# Shaping a minibinder against a DUF4919 protein

The starting design is a helical minibinder of 66 residues, and its target is a DUF4919 domain-containing protein from Flavobacteriales. All structures and binding effects here are computed estimates that experiments would have to confirm.

Target sequence: MKNYSSLIIFILIIISCKEPIDYQFKNSPKTVDCNGINYELAHDAYYSFRQDIAIYVKNLRIGYNNLNYQESLGYFIYRGAQGNFDFREMVTPHTRKLLTLLKKNEDLWDTTSEKSNLNYHSEFVSCLVENIKNEDIKTTLQALIKTNTMNSSIFAENYRANVFDSNIDNHFGMLIAFDTYYQHLYKMEF

Starting design: MRRFFRLAARFYSREQIDELADRFAEHGLDDEELERVFRQLFKNLDEEDLREGLREFREWLRERRR

Folding the sequences together gives this model.
Amino acid sequence: MKNYSSLIIFILIIISCKEPIDYQFKNSPKTVDCNGINYELAHDAYYSFRQDIAIYVKNLRIGYNNLNYQESLGYFIYRGAQGNFDFREMVTPHTRKLLTLLKKNEDLWDTTSEKSNLNYHSEFVSCLVENIKNEDIKTTLQALIKTNTMNSSIFAENYRANVFDSNIDNHFGMLIAFDTYYQHLYKMEF
Amino acid sequence: MRRFFRLAARFYSREQIDELADRFAEHGLDDEELERVFRQLFKNLDEEDLREGLREFREWLRERRR
Repeated sequence: MKNYSSLIIFILIIISCKEPIDYQFKNSPKTVDCNGINYELAHDAYYSFRQDIAIYVKNLRIGYNNLNYQESLGYFIYRGAQGNFDFREMVTPHTRKLLTLLKKNEDLWDTTSEKSNLNYHSEFVSCLVENIKNEDIKTTLQALIKTNTMNSSIFAENYRANVFDSNIDNHFGMLIAFDTYYQHLYKMEF
Repeated sequence: MRRFFRLAARFYSREQIDELADRFAEHGLDDEELERVFRQLFKNLDEEDLREGLREFREWLRERRR
């Protein structure tokens, strides 16, 4: 979404004291209907992640053109889950705006853990996990969360091995976006 | 648990496995749930290695519970 003129920006600032920001992906296919977060925010975050994945793959310079999202995610997902690289070059301005709003959701984040910034006990993440279609993925995540051993690194091989489940399972796809990407951005300065 | 650690080292650090064992021992997963989770975390191993690894992991959990 492009910026508006000075007058329009001023009006939007006044209105946004009570209104959401201008989301860029409203016309994209529906994602998840989970409590614990504003639907439009989570929806836009998911598609902004997909956009940023394309930048990540382009920066790899692997010589292939026109990779679809699933192919691109396959290159990202293990490293994203491990979180052992600098995400800054893939983060778009829109994702930065969304991150500012995402950080205001206090339930979503775990500020006390050294291993993950995502609160796996939050209402939103609990809903995502409970609605995962693949029972083996779901029950494994539930056990790791129940025992407080879950983090993206421990689940990295499972994310990689089951990456194509995200093609038919929006709840798993949304979890991937938050656990392999957004939670790593939480403490970053831009 | 020496055989299990060799098999697991392809995917997990020693610290990750130790934490799993400690937390699973504390929370008392039932046998069916434990087996399902174990098989998912180590799904790339063949069936013989999975069965032996699970047996060793259960023994390790019992030792940690005392």

The binder sits mainly on its second and third helices. Helix 2 lies along the target's Thr147, Thr149, Ser153 and Ile154, while helix 3 covers the target's Asp136, Thr139, Thr140 and Asn158. Salt bridges join binder Glu19 to target Lys115 and binder Glu33 to target Lys146. Every swap below is in the binder, and each variant is built on the best design so far and compared with it.

1. Introducing Gln40Lys is predicted to lower binding sharply. In helix 3, Gln40 rests against the target's Asp136, Thr140 and Asn158 and hydrogen-bonds to the last. With lysine, the binder has no reliable placement. A long, charged side chain may fit poorly here, even with an aspartate nearby.

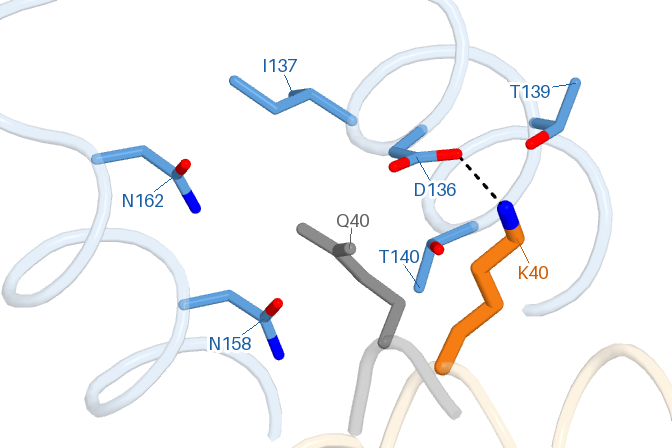
Gln40Lys near target Asp136, Thr140 and Asn158, with the old side chain gray, the new one orange and target residues blue. The close-ups each come from a single predicted structure, whose polar contacts are dashed; the text follows the consensus of the predictions, so the two can differ.

2. With His27Tyr + Arg36Tyr + Lys43Arg, modelled binding deteriorates badly. The original residues hydrogen-bond to the target's Lys146 backbone (His27), lean on its Thr139 (Arg36) and hydrogen-bond to its Asn162 (Lys43). The variant finds no convincing pose. Two tyrosines could crowd the interface, but no single swap can be blamed.

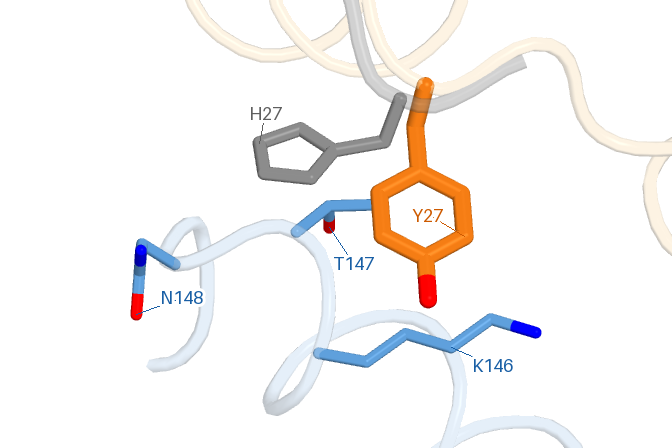
His27Tyr beside target Lys146, Thr147 and Asn148.

3. The predicted outcome for Phe11Trp + Phe24Val + Glu33Trp is a loss. Phe11 touches the target's Glu157, Phe24 covers its Leu144 and Thr147, and Glu33 pairs with its Lys146. The new pose is uncertain, though shrinking Phe24 while adding two bulky rings may spoil the fit.

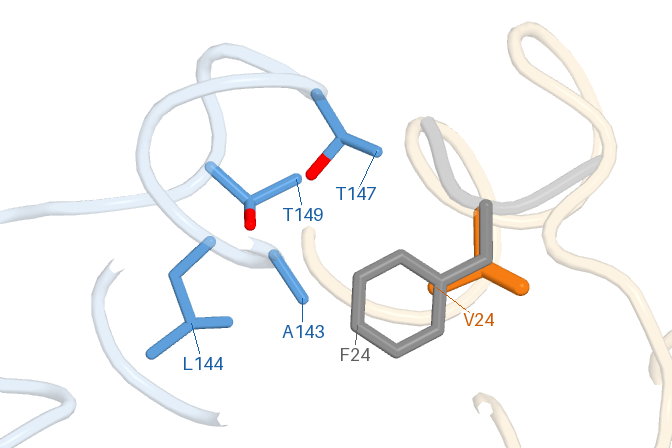
Phe24Val with target Ala143, Leu144, Thr147 and Thr149.

4. Our model estimates that Gln16Ile diminishes binding. Gln16, in helix 2, hydrogen-bonds to the target's Ser153 and rests on its Ile154. Isoleucine's side chain cannot form that bond, which may be why the binder no longer docks dependably.

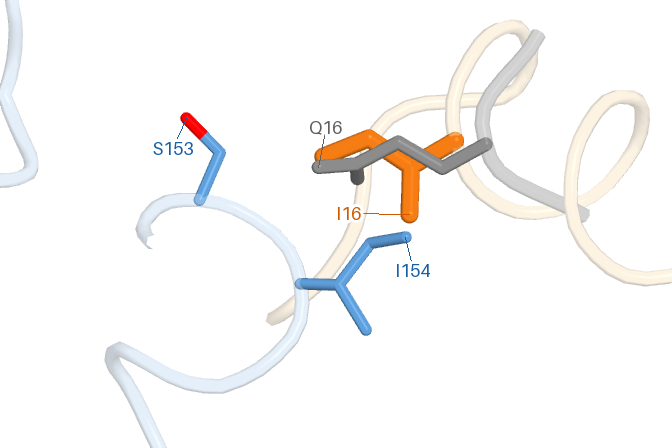
Gln16Ile next to target Ser153 and Ile154.

5. For His27Ile, the model reports severely impaired binding, with no trustworthy pose. His27, late in helix 2, touches the target's Thr147 and bonds to the backbone of its Lys146. Isoleucine gives up that bond, which the starting design may depend on.

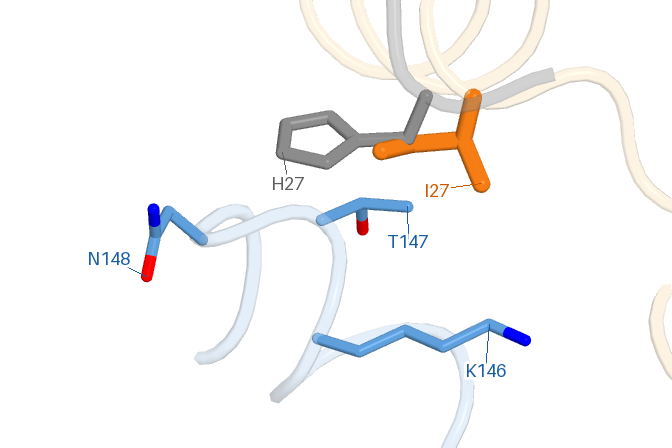
His27Ile near target Lys146, Thr147 and Asn148.

6. Introducing Gln16Asn + Phe24Lys + Arg36His is expected to lower binding steeply, and the pose is unresolved. Asparagine may be too short to reach the target's Ser153, lysine puts a charge where a ring covered its Leu144, and histidine replaces the long arm lying on its Thr139. Any of these could contribute.

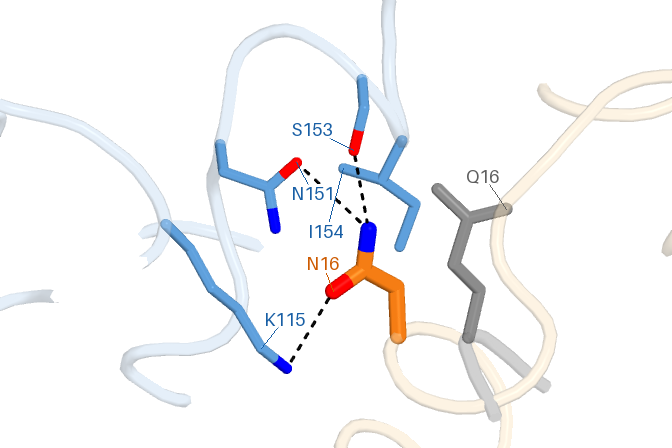
Gln16Asn with target Asn151, Ser153 and Ile154.

7. With Arg23Ile + Gln40Ile + Leu41Val, computed binding falls far below the best design so far. Arg23 lies across the target's Thr147 and Thr149, and Gln40 and Leu41 both meet its Thr140. All three replacements branch close to the backbone and might pack differently, but without a credible pose the cause stays open.

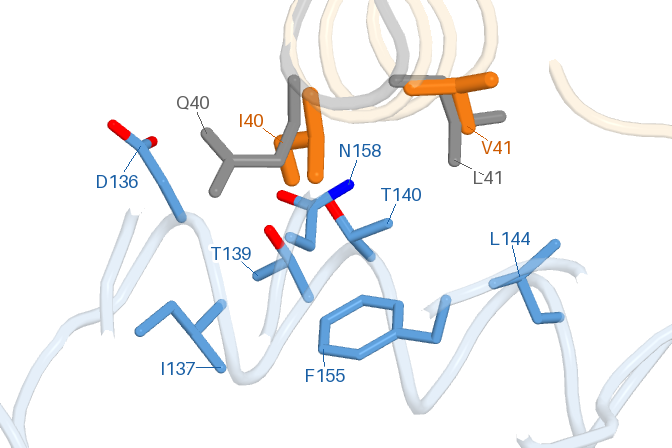
Gln40Ile + Leu41Val laid onto the earlier design's pose, near target Asp136, Thr140, Leu144 and Asn158.

8. The modelled outcome for Gln16Arg + Gln40Glu + Leu41Gln is a heavy loss, again without a settled pose. Glutamate would bring a negative charge close to the target's Asp136, and glutamine makes a greasy contact with its Thr140 polar. Arginine also replaces the partner of target Ser153, so there are several suspects.

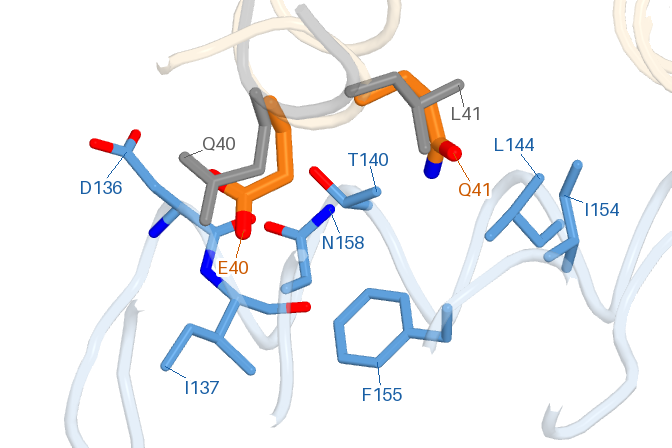
Gln40Glu + Leu41Gln laid onto the earlier design's pose, near target Asp136, Thr140, Leu144 and Asn158.

9. Our model estimates that Gln16Ala + Arg23Trp + Phe24His greatly diminishes binding, and it cannot place the binder with confidence. Alanine cannot bond to the target's Ser153, while the other swaps put a bulky ring and a more polar one over its Thr147. Their effects cannot be separated.

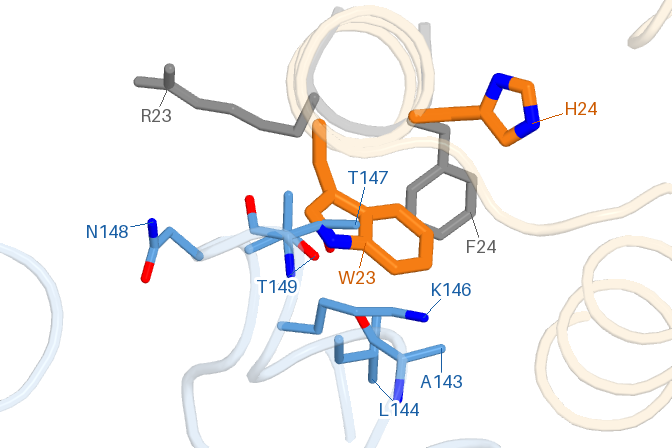
Arg23Trp + Phe24His laid onto the earlier design's pose, by target Leu144, Thr147 and Thr149.

10. For Arg23Gln, the model reports essentially unaltered binding. Glutamine lies on the target's Thr147 and Thr149 just as arginine does, suggesting that this contact needs a flexible side chain more than a charge. The swap is not kept.

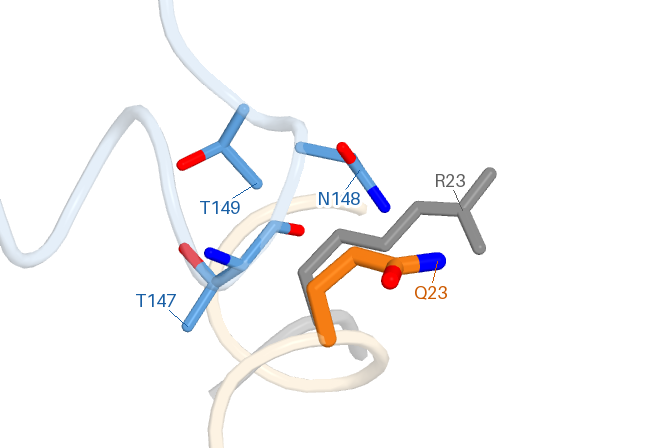
Arg23Gln over target Thr147, Asn148 and Thr149.

11. Introducing Gln16Val + Glu19Trp + Lys43Thr is predicted to lower binding drastically. It replaces the side chains that link to the target's Ser153, Lys115 and Asn162. Giving up these polar links together could explain why no clear pose emerges. The starting design remains the best so far.

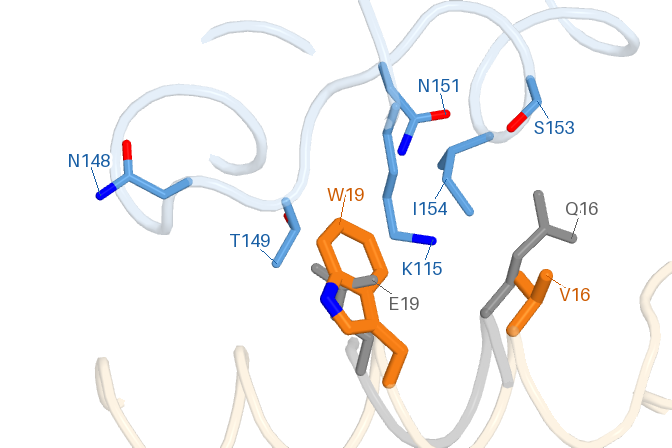
Gln16Val + Glu19Trp near target Lys115, Ser153 and Ile154.

12. With His27Ile + Gln40Val + Leu50Lys, predicted binding improves, and all three swaps are carried forward. Ile27 keeps contact with the target's Thr147 but loses the bond to its Lys146. Val40 sits on the target's Asp136 and Thr140 and bonds to its Asn158 through the binder backbone. Position 50, in helix 4, has no lasting target contact before or after. Binder Phe11 loses touch with target Glu157, and binder Arg23 with target Thr147. Since His27Ile alone is a large predicted loss, one or both companions must change the picture. A snug fit for the compact valine is plausible but is not isolated here.

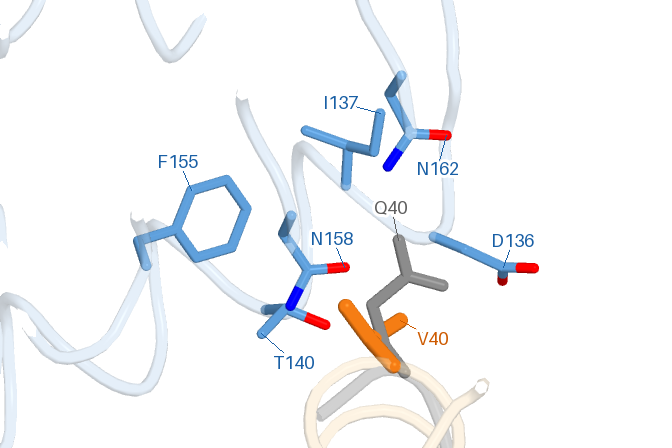
Gln40Val among target Asp136, Thr140, Phe155 and Asn158.

13. The computed outcome for Glu33Val, relative to the best design so far, is a large gain, and the swap stays. In that design, Glu33 in helix 3 touches the target's Ala143 and forms a salt bridge with its Lys146. Valine trades both for packing against target Thr139. Exposed salt bridges compete with water and often contribute little, so a small hydrophobic group against threonine may simply be worth more.

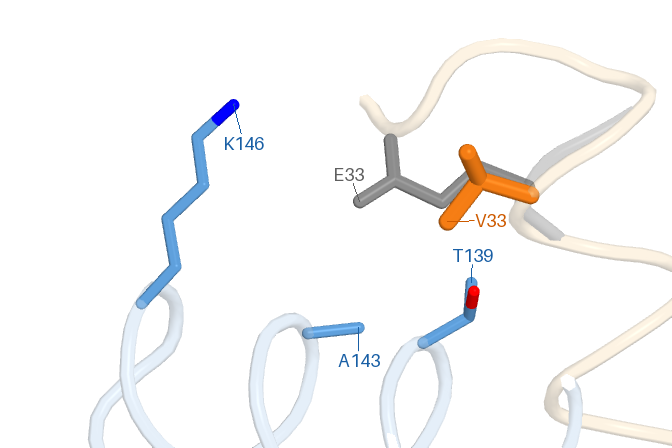
Glu33Val with target Thr139, Ala143 and Lys146.

14. Our model estimates that Tyr12Ile + Arg23Thr + Lys43His strongly diminishes binding. Ile12 loses the tyrosine's contact with target Ile154, Thr23 moves from target Thr149 to Thr147, and His43 leaves target Asn162 for Ile154. The whole pose shifts, and helix 3 gains contacts with the target's Thr140 and Leu144. Those apparently cannot make up for binder Gln16 losing target Ser153 and Ile154, and binder Glu19 losing target Lys115.

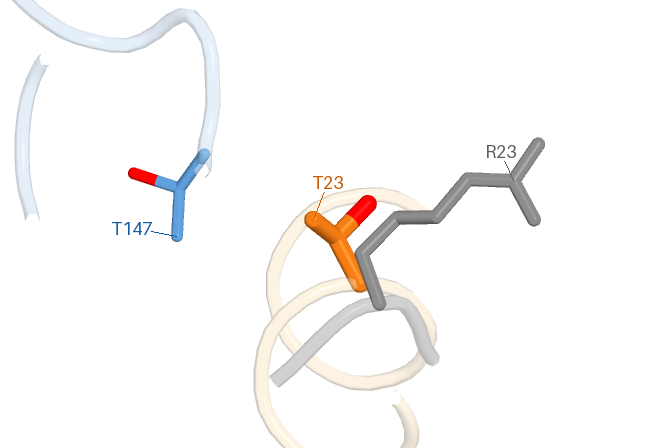
Arg23Thr by target Thr147, with the old binder laid onto the new pose.

15. For Tyr12Asp + Glu19His + Val40Gly, the model reports badly impaired binding and no firm pose. The swaps remove the ring on the target's Ile154, the acid paired with its Lys115 and the side chain on its Asp136 and Thr140. Glycine may also loosen helix 3.

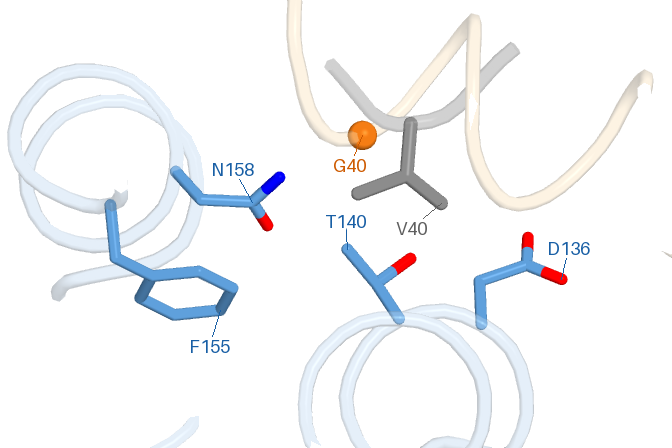
Val40Gly near target Asp136, Thr140, Phe155 and Asn158.

16. Introducing Arg36Lys + Lys43Phe + Asn44Arg is predicted to raise binding, and all three are kept. Arg36 by now forms a salt bridge with the target's Asp136. Lysine preserves this and the packing on target Thr139, though not the hydrogen bond to it. In the loop after helix 3, Phe43 trades a bond to target Asn162 for packing across Glu157, Asn158 and Ala161. Arg44 turns a hydrogen bond to target Glu157 into a salt bridge, despite the like charge of target Arg160 nearby. Elsewhere, binder Arg23 regains target Thr147, while binder Gln16 and Leu41 lose their packing on target Ile154 and Thr140, respectively. The ring and the new charge pair are both plausible sources of the gain.

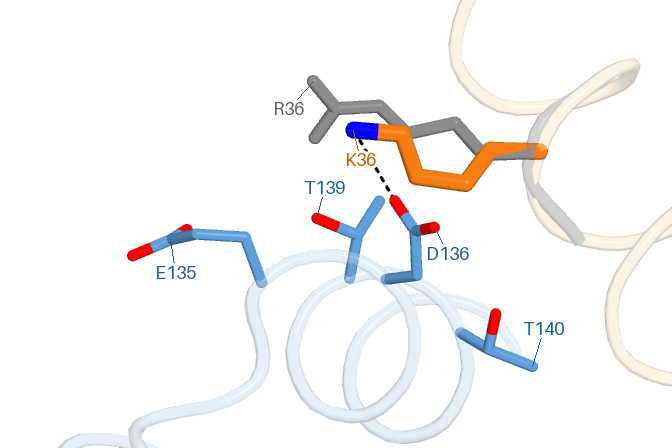
Arg36Lys beside target Glu135, Asp136, Thr139 and Thr140.

17. With Arg2Glu + Asp18Glu + Gly28Pro, modelled binding holds roughly steady. Positions 2 and 18 stay clear of the target, and proline gives up only glycine's faint brush with target Lys146. Minor contacts reshuffle around the target's Thr147 and Ile154. These peripheral positions seem tolerant, and the swaps are not kept.

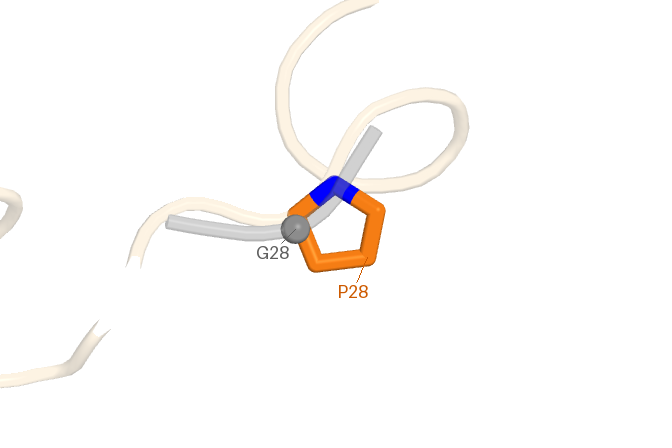
Gly28Pro, with no target residue close enough to be drawn.

The best design overall is variant 16, carrying His27Ile + Glu33Val + Arg36Lys + Gln40Val + Lys43Phe + Asn44Arg + Leu50Lys. It is predicted to bind far better than the start, with a confidently modelled interface.

Final design: MRRFFRLAARFYSREQIDELADRFAEIGLDDEVLEKVFRVLFFRLDEEDKREGLREFREWLRERRR

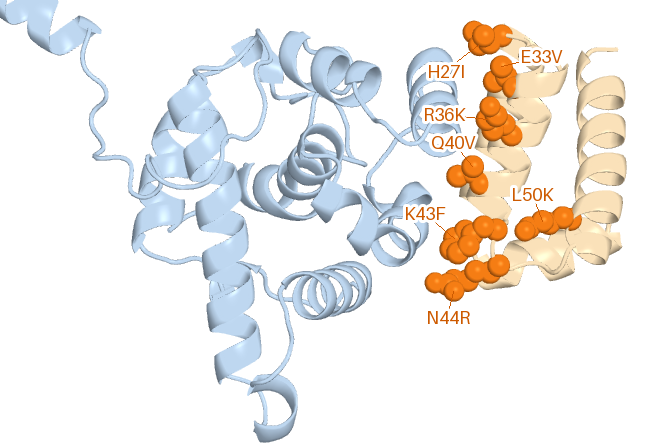
The whole final complex, with the target pale blue, the binder pale orange and side chains that differ from the start as orange spheres.

Against this target, the predictions favor hydrophobic packing over a threonine-rich surface, bordered by polar links. In binder helix 3, that means Val33, Val37, Val40 and Leu41 over the target's Thr139, Thr140 and Leu144, with Val33 the only gain traced to a single swap. Binder Leu20, Phe24, Ile27 and Leu29 extend the cover across target Ala143, Thr147, Thr149 and Ile154, although Ile27 is favored only alongside other swaps. Aromatic rings suit binder positions 12 and 43, against target Ile154 and Ala161.

For the polar links, the predictions favor binder Gln16 for target Ser153, an acid at 19 for target Lys115, and positive side chains at 36 and 44 for target Asp136 and Glu157. Position 23 accepts arginine or glutamine. They argue against replacing Gln16, putting lysine at 40 or introducing Ile27 alone. With less certainty, since the swaps came in groups, they also disfavor glutamate or glycine at 40 and the removal of Tyr12, Glu19 or Phe24.